# Shaping a minibinder for an IDEAL domain-containing protein

The target is an IDEAL domain-containing protein from Bacillaceae, and the sequence used here may be just one domain of it. Its binding site is mostly helical, with aromatic and aliphatic side chains bordered by polar and charged ones. Every structure and binding effect described here is a computational prediction, not a measurement.

Target sequence: MFETEVVIKGKHANYVDYLRNEKSANLFKRNMDVYLLAPFVGFYYNHKGEEDNSINTNTKIFADTVIREKLKLEFIYQTVMILHHEGSSKEKVKAAFDSSEHQVKENMEVFHSYTLGGIEKLYEKLVEESYDEEDYLNELFSFIQEFNNENTKEEIDILELARQ

The starting binder, with 79 residues and four helices: MDDAEREEKAKKALKRLMRDGGYDGVIALFIAQLSGSDENGYIDKLLEALDDLSKSDDPDDQELRERLLDIIEMFEEFL

Structure prediction before any mutation:
Amino acid sequence: MFETEVVIKGKHANYVDYLRNEKSANLFKRNMDVYLLAPFVGFYYNHKGEEDNSINTNTKIFADTVIREKLKLEFIYQTVMILHHEGSSKEKVKAAFDSSEHQVKENMEVFHSYTLGGIEKLYEKLVEESYDEEDYLNELFSFIQEFNNENTKEEIDILELARQ
Amino acid sequence: MDDAEREEKAKKALKRLMRDGGYDGVIALFIAQLSGSDENGYIDKLLEALDDLSKSDDPDDQELRERLLDIIEMFEEFL
Repeated sequence: MFETEVVIKGKHANYVDYLRNEKSANLFKRNMDVYLLAPFVGFYYNHKGEEDNSINTNTKIFADTVIREKLKLEFIYQTVMILHHEGSSKEKVKAAFDSSEHQVKENMEVFHSYTLGGIEKLYEKLVEESYDEEDYLNELFSFIQEFNNENTKEEIDILELARQ
Repeated sequence: MDDAEREEKAKKALKRLMRDGGYDGVIALFIAQLSGSDENGYIDKLLEALDDLSKSDDPDDQELRERLLDIIEMFEEFL
């Protein structure tokens, strides 16, 4: 798991390229950065995508990059699986860490679906209503602010995060 | 600095985080924003599961508890 290249197909390849490319939205440096964020976004919005095999486009994340980020990918996978699975706390955690071929296959299908759905949501939220760099920044800022906890009315200081 | 200037400075800092921080900048910012939501707080849900597993005497549950704790510690490293 997370030891081979990742291939993103069809419309999702186009979305990832648009989000990354310096002549497009220019919001991410690497395909890997989009791929690492997408499962959390998909799960947060409860939005799963399906593979698009209707067009012959793809983009890749090479195996050496995947292997370098394997611990982060496993962290994201296990987090999403714990939160995705239903049942008692024991049942959820057990299913997320289950190494059986059957459970890993089912988990990875769900994980891939959330990843594709997250790519769709990132494109929808950041690109679809944007024309220029200022628009992309405005939409990115609004996207991040959407998750602020209204009960505390506390905002995370983005300037402090940028310095870390 | 007024609110408009602070917001504009924050937007530029966010772009720098997204482009220069790579994975660590992007995912840490997103995790920090999601962790603050009472309804969708990932850390709060994981801590609830940890508390449930901590009440068990079953050795198999204690192994699961330790793996879950590793996940929670990874969140702390991003924040």

Each variant is built from the incumbent, the best design so far, and compared with it. Replaced residues always belong to the binder, and target residues are marked as such.

## Ser7, Ala29, His42 and Tyr64

This variant has serine in place of Glu7, alanine in place of Leu29, histidine in place of Tyr42 and tyrosine in place of Leu64. The old residues touch target Phe141, Ile144, Phe40 and Val93, respectively. Would swapping the incumbent for it improve predicted binding?

No, it is a large setback. No reliable pose emerges, perhaps because hydrophobic packing is disturbed on several helices at once.

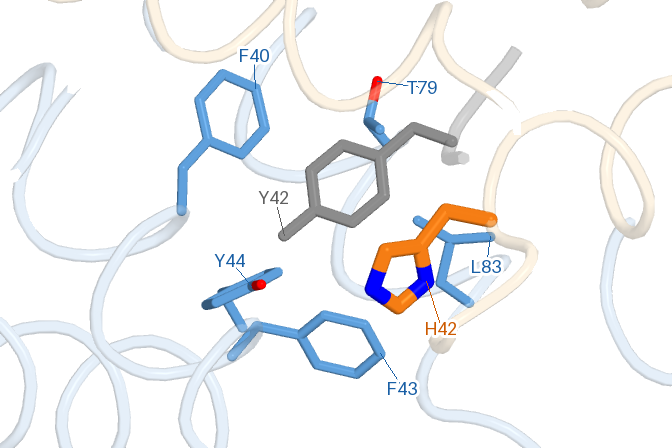
Histidine in place of Tyr42, laid onto the earlier pose near target Phe40 and Phe43, with the old side chain gray, the new one orange and target residues blue. Each close-up shows one of several predicted models, with close polar atoms joined by dashes; the text follows the consensus of the predictions, so the two can differ.

## Leu10, Glu23, Thr46 and Ala53

Here leucine stands in place of Ala10, glutamate in place of Tyr23, threonine in place of Leu46 and alanine in place of Leu53. Ala10 grazes the target, while the others meet target Leu36, Ile82 and Val93, respectively. What is the predicted binding outcome?

A large reduction, with no dependable pose. Making three packing residues smaller or more polar probably gives up too much nonpolar surface.

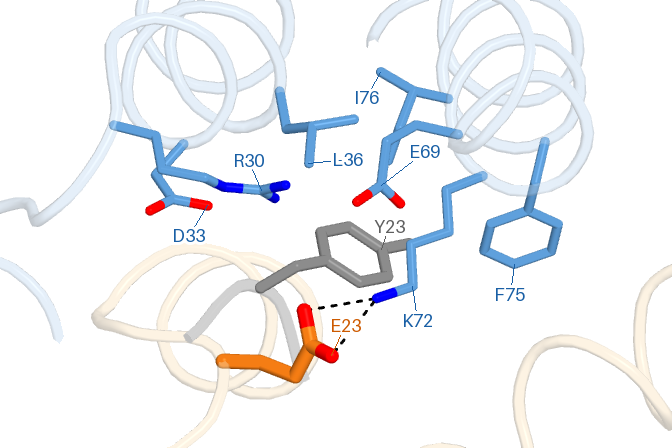
Glutamate in place of Tyr23, near target Asp33, Leu36 and Lys72.

## Met36, Phe42 and Ile49

Next come methionine in place of Gly36, phenylalanine in place of Tyr42 and isoleucine in place of Ala49. Gly36 hydrogen-bonds through its backbone to target Asn149, Tyr42 bonds to the backbone of target Phe40, and Ala49 skims target Ser89. What is the modelled consequence for binding?

Enhanced binding, making this the incumbent. The pose shifts: Phe42 adds target Tyr44 to its aromatic neighbours, Ile49 rests against target Ser89 and Lys92, and Met36 makes little contact. Better packing may outweigh the lost hydrogen bonds, though no replacement is tested alone.

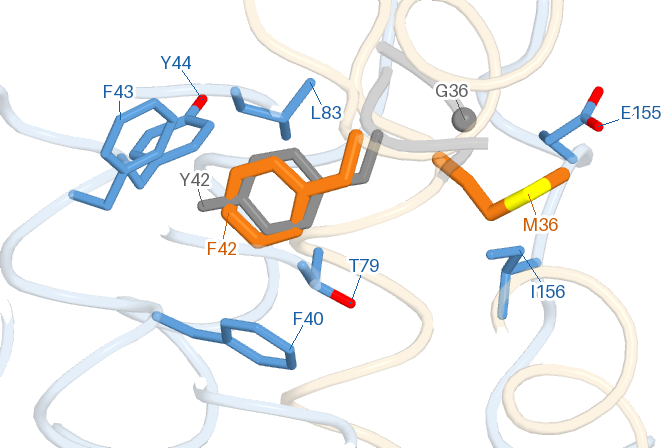
Phenylalanine in place of Tyr42 and methionine in place of Gly36, with target Phe40, Tyr44 and Ile156.

## Ile18, Arg45, Trp75 and Tyr78

This variant puts isoleucine in place of Met18, arginine in place of Lys45, tryptophan in place of Phe75 and tyrosine in place of Phe78. Met18 touches target Leu27, Leu137 and Leu140, Lys45 touches target Leu83, and both rings meet the target's own Phe75. Is it expected to beat the incumbent?

No, it is a setback. Trp75 gains a hydrogen bond to target Thr79, but Ile18 keeps only target Leu140 and Tyr78 nearly loses contact. Arg45 sits near target Lys92, so repulsion may add to the cost.

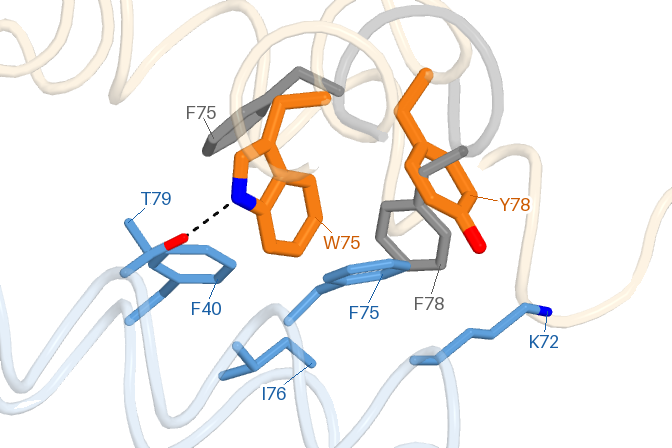
Tryptophan in place of Phe75 and tyrosine in place of Phe78, near target Phe40, Lys72 and Thr79.

## Gln53 and Gln67

Glutamine goes in place of both Leu53, which lies against target Ser89 and Lys90, and Arg67, which lies against target Phe97. What binding outcome is computed?

A large reduction, and the pose becomes uncertain. This second loss involving Leu53 suggests a need for nonpolar bulk there, although removing arginine from an aromatic face could also matter.

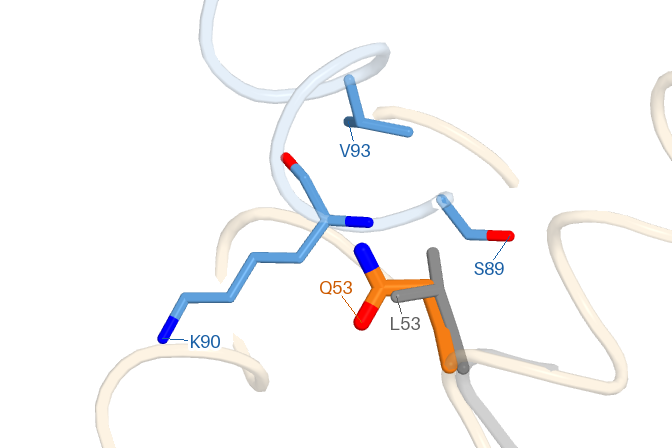
Glutamine in place of Leu53, beside target Ser89, Lys90 and Val93.

## Asp37, Leu42, His52 and Pro75

Here we have aspartate in place of Ser37, leucine in place of Phe42, histidine in place of Asp52 and proline in place of Phe75. Ser37 and Asp52 hydrogen-bond to target Tyr44 and Ser89, respectively, while the rings pack near target Phe40 and Thr79. How is binding predicted to respond?

It is greatly reduced, with no convincing pose. Proline probably disrupts the fourth helix, and both aromatic rings are gone too.

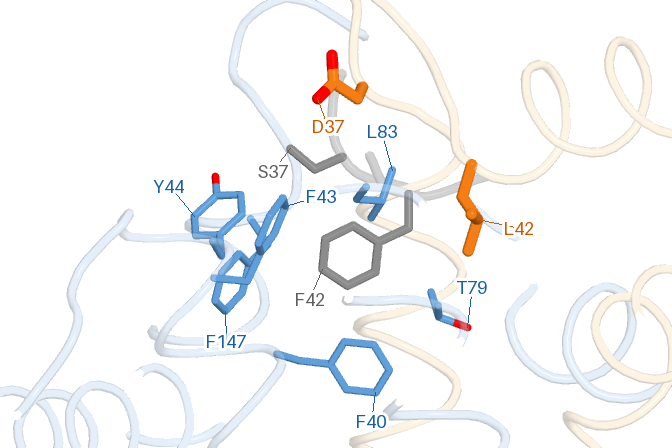
Leucine in place of Phe42 and aspartate in place of Ser37, near target Phe40, Phe43 and Tyr44.

## Arg13, Trp75 and Tyr78

Arginine in place of Ala13 joins tryptophan in place of Phe75 and tyrosine in place of Phe78. Ala13 brushes target Ile158 and Leu159, and both rings touch target Phe75. Would this swap improve predicted binding?

No, it is a setback. Arg13 reaches target Leu161, Trp75 again bonds to target Thr79, and Tyr78 keeps target Phe75. The contacts do not readily explain the loss, though tryptophan's bulk may subtly displace the binder.

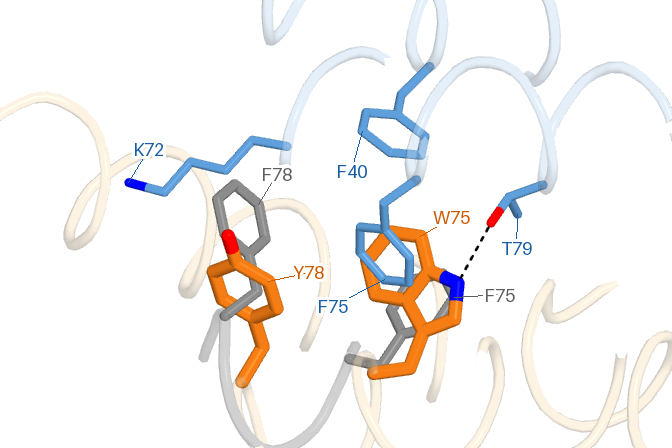
Tryptophan in place of Phe75 and tyrosine in place of Phe78, beside target Phe75 and Thr79.

## Glu34, Met71 and Leu78

This variant carries glutamate in place of Leu34, methionine in place of Ile71 and leucine in place of Phe78. Leu34 nestles among target Phe40, Tyr44 and Phe147, while Ile71 and Phe78 share target Phe75. What is the modelled outcome?

A reduction in binding. Met71 adds target Ile82 and Leu78 finds target Leu71, but Glu34 holds no lasting contact. A carboxylate likely suits that aromatic pocket poorly.

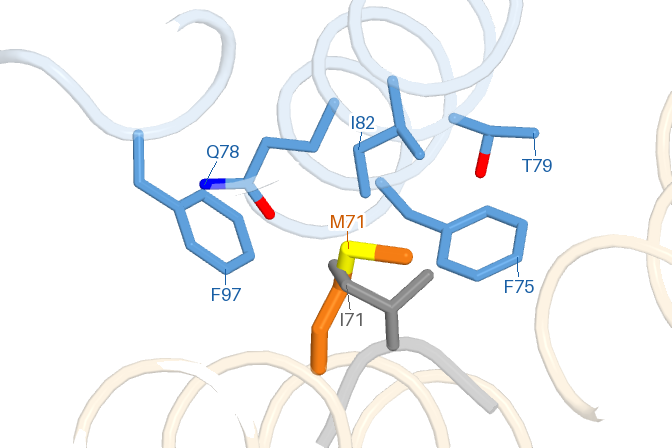
Methionine in place of Ile71, near target Phe75, Ile82 and Phe97.

## Ser9, Asp30 and Asp37

Serine goes in place of Lys9, and aspartate in place of both Phe30 and Ser37. Lys9 touches target Leu159, Ser37 bonds to target Tyr44, and Phe30 fills a pocket including target Leu37, Leu140, Phe143 and Ile144. What is the expected consequence for binding?

Reduced binding. The pose shifts, Asp30 retains only target Leu37, and the other two lose their partners. Placing a charge in a greasy pocket is a plausible cause.

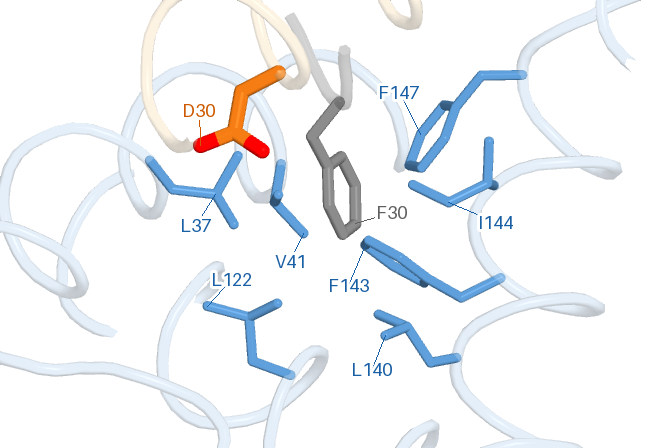
Aspartate in place of Phe30, among target Leu37, Leu140, Phe143 and Ile144.

## Lys3, Ser28, Val30 and Tyr78

Now lysine stands in place of Asp3, serine in place of Ala28, valine in place of Phe30 and tyrosine in place of Phe78. The first two have no stable target contact, Phe30 occupies its pocket, and Phe78 meets target Lys72 and Phe75. Does the prediction favor this over the incumbent?

Yes, it is an improvement, and it is carried forward. Val30 touches target Leu37 and Ile144, Tyr78 keeps target Lys72, and Lys3 and Ser28 stay off the interface. Binder Leu14 and Val26 gain target Leu140, so a smaller, still nonpolar residue at 30 may let its neighbours settle in. Tyr78's presence here also shifts suspicion for the earlier losses toward its companions, including Trp75.

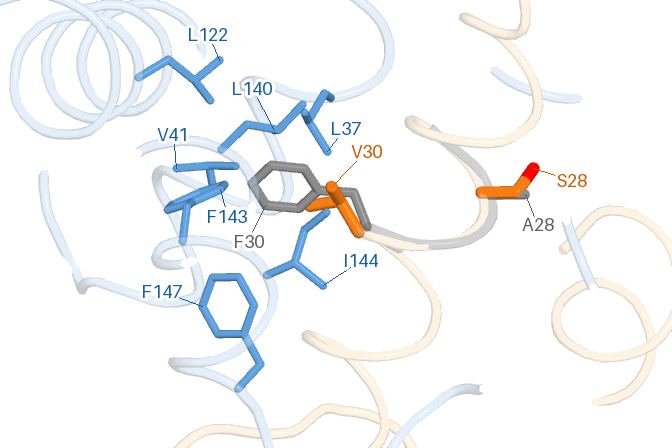
Valine in place of Phe30 and serine in place of Ala28, with target Leu37, Leu140 and Ile144.

## Pro3 and Phe23

This variant has proline in place of Lys3, which is off the interface, and phenylalanine in place of Tyr23, which hydrogen-bonds to target Asn26 and touches target Leu27, Phe28 and Lys29. What binding outcome is predicted?

An improvement, giving a new incumbent. Phe23 lies against target Leu36, Lys72 and Ile76, a largely nonpolar niche that may suit a ring without a hydroxyl. Pro3 makes no steady contact, but an indirect contribution remains possible.

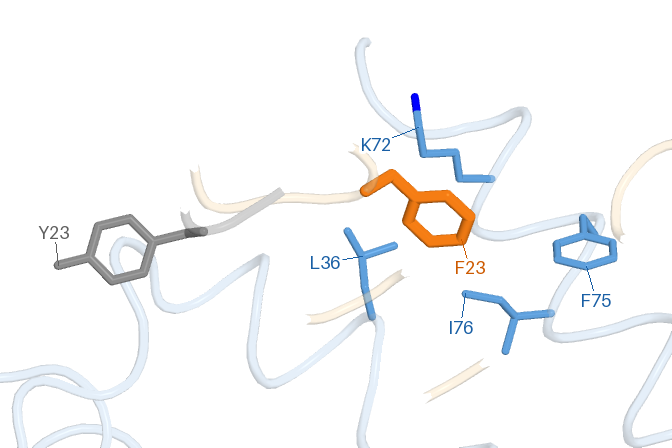
Phenylalanine in place of Tyr23, with the old binder laid onto the new pose near target Leu36, Lys72 and Ile76.

## Leu19, Tyr29, Asn38 and Tyr52

The replacements are leucine in place of Arg19, tyrosine in place of both Leu29 and Asp52, and asparagine in place of Asp38. Arg19 grazes target Lys29, Leu29 meets target Ile144, Ile158 and Leu161, Asp52 bonds to target Ser89, and Asp38 touches target Asn149. How does modelled binding change?

It is greatly reduced. Leu19 is out of contact, and the rest keep their neighbours, but the Ser89 hydrogen bond disappears. Binder Phe23, Val26 and Leu53 each lose a contact, hinting that the tyrosines crowd the fit.

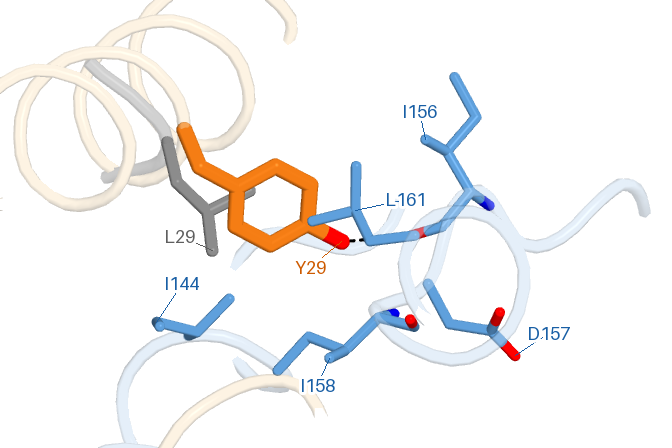
Tyrosine in place of Leu29, beside target Ile144, Ile158 and Leu161.

## Met13, Val16, Tyr34 and Glu44

Here methionine is in place of Ala13, valine in place of Arg16, tyrosine in place of Leu34 and glutamate in place of Asp44. Ala13 touches target Ile158 and Leu159, Leu34 sits in its aromatic pocket, and the others make little or no contact. Would it improve on the incumbent's computed binding?

No, it is a large setback. Tyr34 keeps only target Tyr44, and Met13 trades target Ile158 for Ala162. Both may be too large for their spaces.

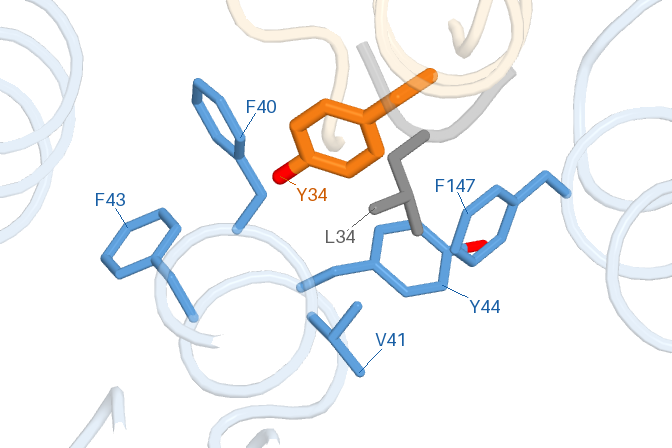
Tyrosine in place of Leu34, near target Phe40, Tyr44 and Phe147.

## Phe34 and Tyr71

Phenylalanine goes in place of Leu34, which touches target Phe40, Val41, Tyr44 and Phe147, and tyrosine in place of Ile71, which touches target Phe75, Gln78 and Phe97. What is the expected binding outcome?

A large reduction. The pose shifts and Phe34 loses its hold, while Tyr71 keeps the same partners. The pocket at 34 seems not to accommodate a ring.

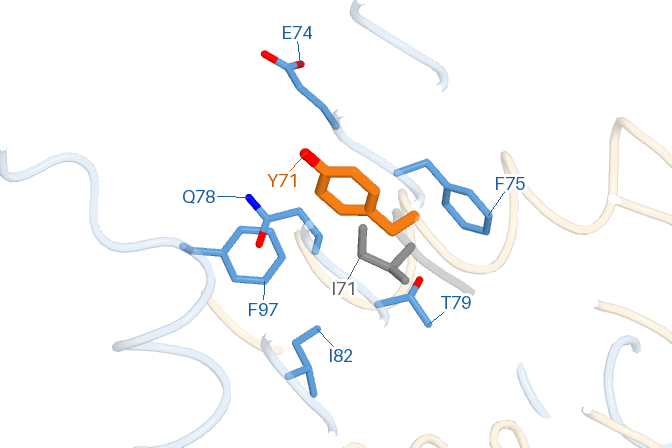
Tyrosine in place of Ile71, near target Phe75, Gln78 and Phe97.

## Ile17, Met64 and Tyr71

This variant combines isoleucine in place of Leu17, methionine in place of Leu64 and tyrosine in place of Ile71. The old residues touch target Leu161, Val93 and Phe97, respectively. What is the predicted consequence for binding?

Greatly reduced binding. Those contacts persist, though Met64 loses target Lys90 and binder Phe75 loses target Thr79. Such small changes explain little, but the recurrence of Tyr71 makes its bulk a suspect.

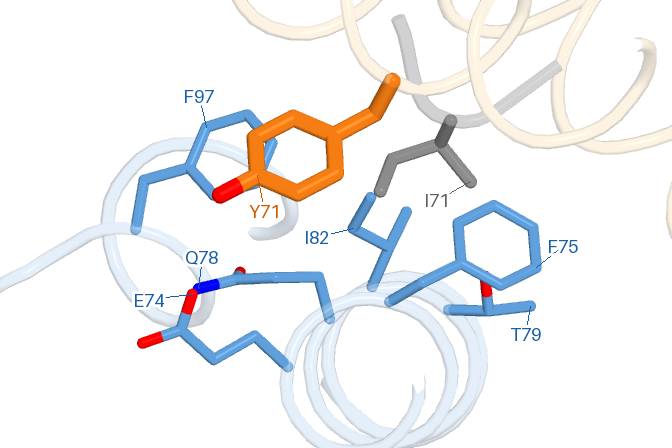
Tyrosine in place of Ile71, with target Phe75, Thr79 and Phe97.

## Asp7, Thr40, Glu67 and Leu71

Next are aspartate in place of Glu7, threonine in place of Asn40, glutamate in place of Arg67 and leucine in place of Ile71. Glu7 touches target Phe141, Asn40 touches target Tyr44, and the other two share target Phe97. Is the swap predicted to help?

No, it is a setback. Asp7 and Glu67 keep their partners, but Leu71 loses target Phe97, and both Thr40 and binder Ser37 release target Tyr44. The loop's grip may depend on Asn40.

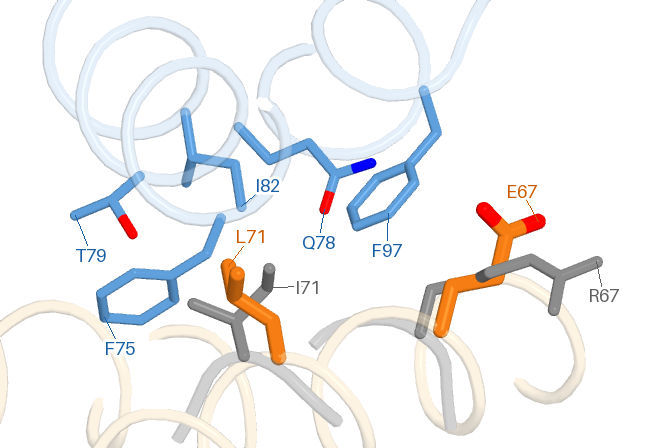
Leucine in place of Ile71 and glutamate in place of Arg67, near target Phe75 and Phe97.

## Ser40 and Phe74

Serine stands in place of Asn40, which touches target Tyr44, and phenylalanine in place of Met74, which touches target Phe75. What is the modelled binding outcome?

A large reduction. Both keep their partners and Phe74 adds target Lys72, yet binder Ser37 again loses its hydrogen bond, and Val26 and Val30 lose target Leu140 and Ile144, respectively. The added ring or the altered loop may unseat the second helix.

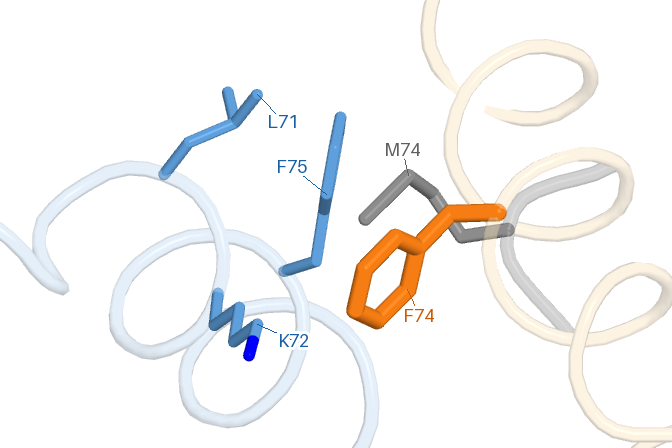
Phenylalanine in place of Met74, near target Leu71, Lys72 and Phe75.

## What this target wants

The best design overall carries Pro3, Phe23, Ser28, Val30, Met36, Phe42, Ile49 and Tyr78. It is predicted to bind far better than the start, with a confidently modelled interface.

Its sequence: MDPAEREEKAKKALKRLMRDGGFDGVISLVIAQLSMSDENGFIDKLLEILDDLSKSDDPDDQELRERLLDIIEMFEEYL

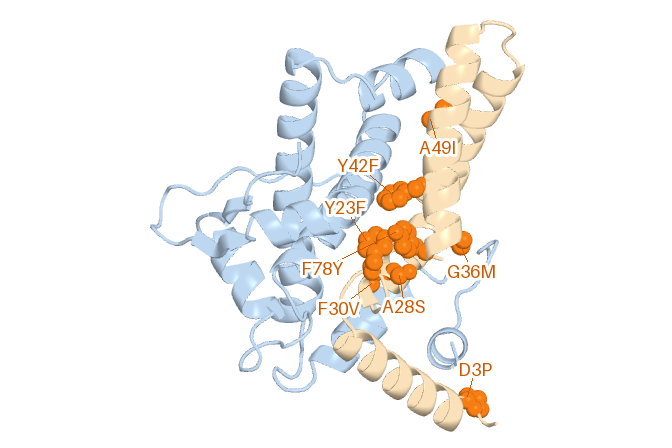
The whole final complex, with the target pale blue, the binder pale orange and side chains that differ from the start as orange spheres.

Because replacements come in groups, advice on any one position is an inference. The predictions favor aliphatic side chains of moderate size along the first two helices: binder Leu14, Met18, Val26, Leu29 and Val30 cover the surface around target Leu140 and Ile144, and Leu34 fits among target Phe40, Tyr44 and Phe147. They favor phenylalanine at binder 23, 42 and 75, against target Leu36, Phe43 and Thr79, respectively. Binder Ile49, Leu53, Leu64 and Ile71 supply nonpolar packing along the stretch from target Ser89 to Phe97.

The favored design also keeps polar links, from binder Ser37 to target Tyr44 with Asn40 alongside, from Asp52 to target Ser89, and from Asp58 and Asp61 to target Lys90. The predictions argue against acidic residues at binder 30 or 34, rings at 29, 34, 71 or 74, tryptophan or proline at 75, and small or polar residues at 53. They favor a close fit over added bulk.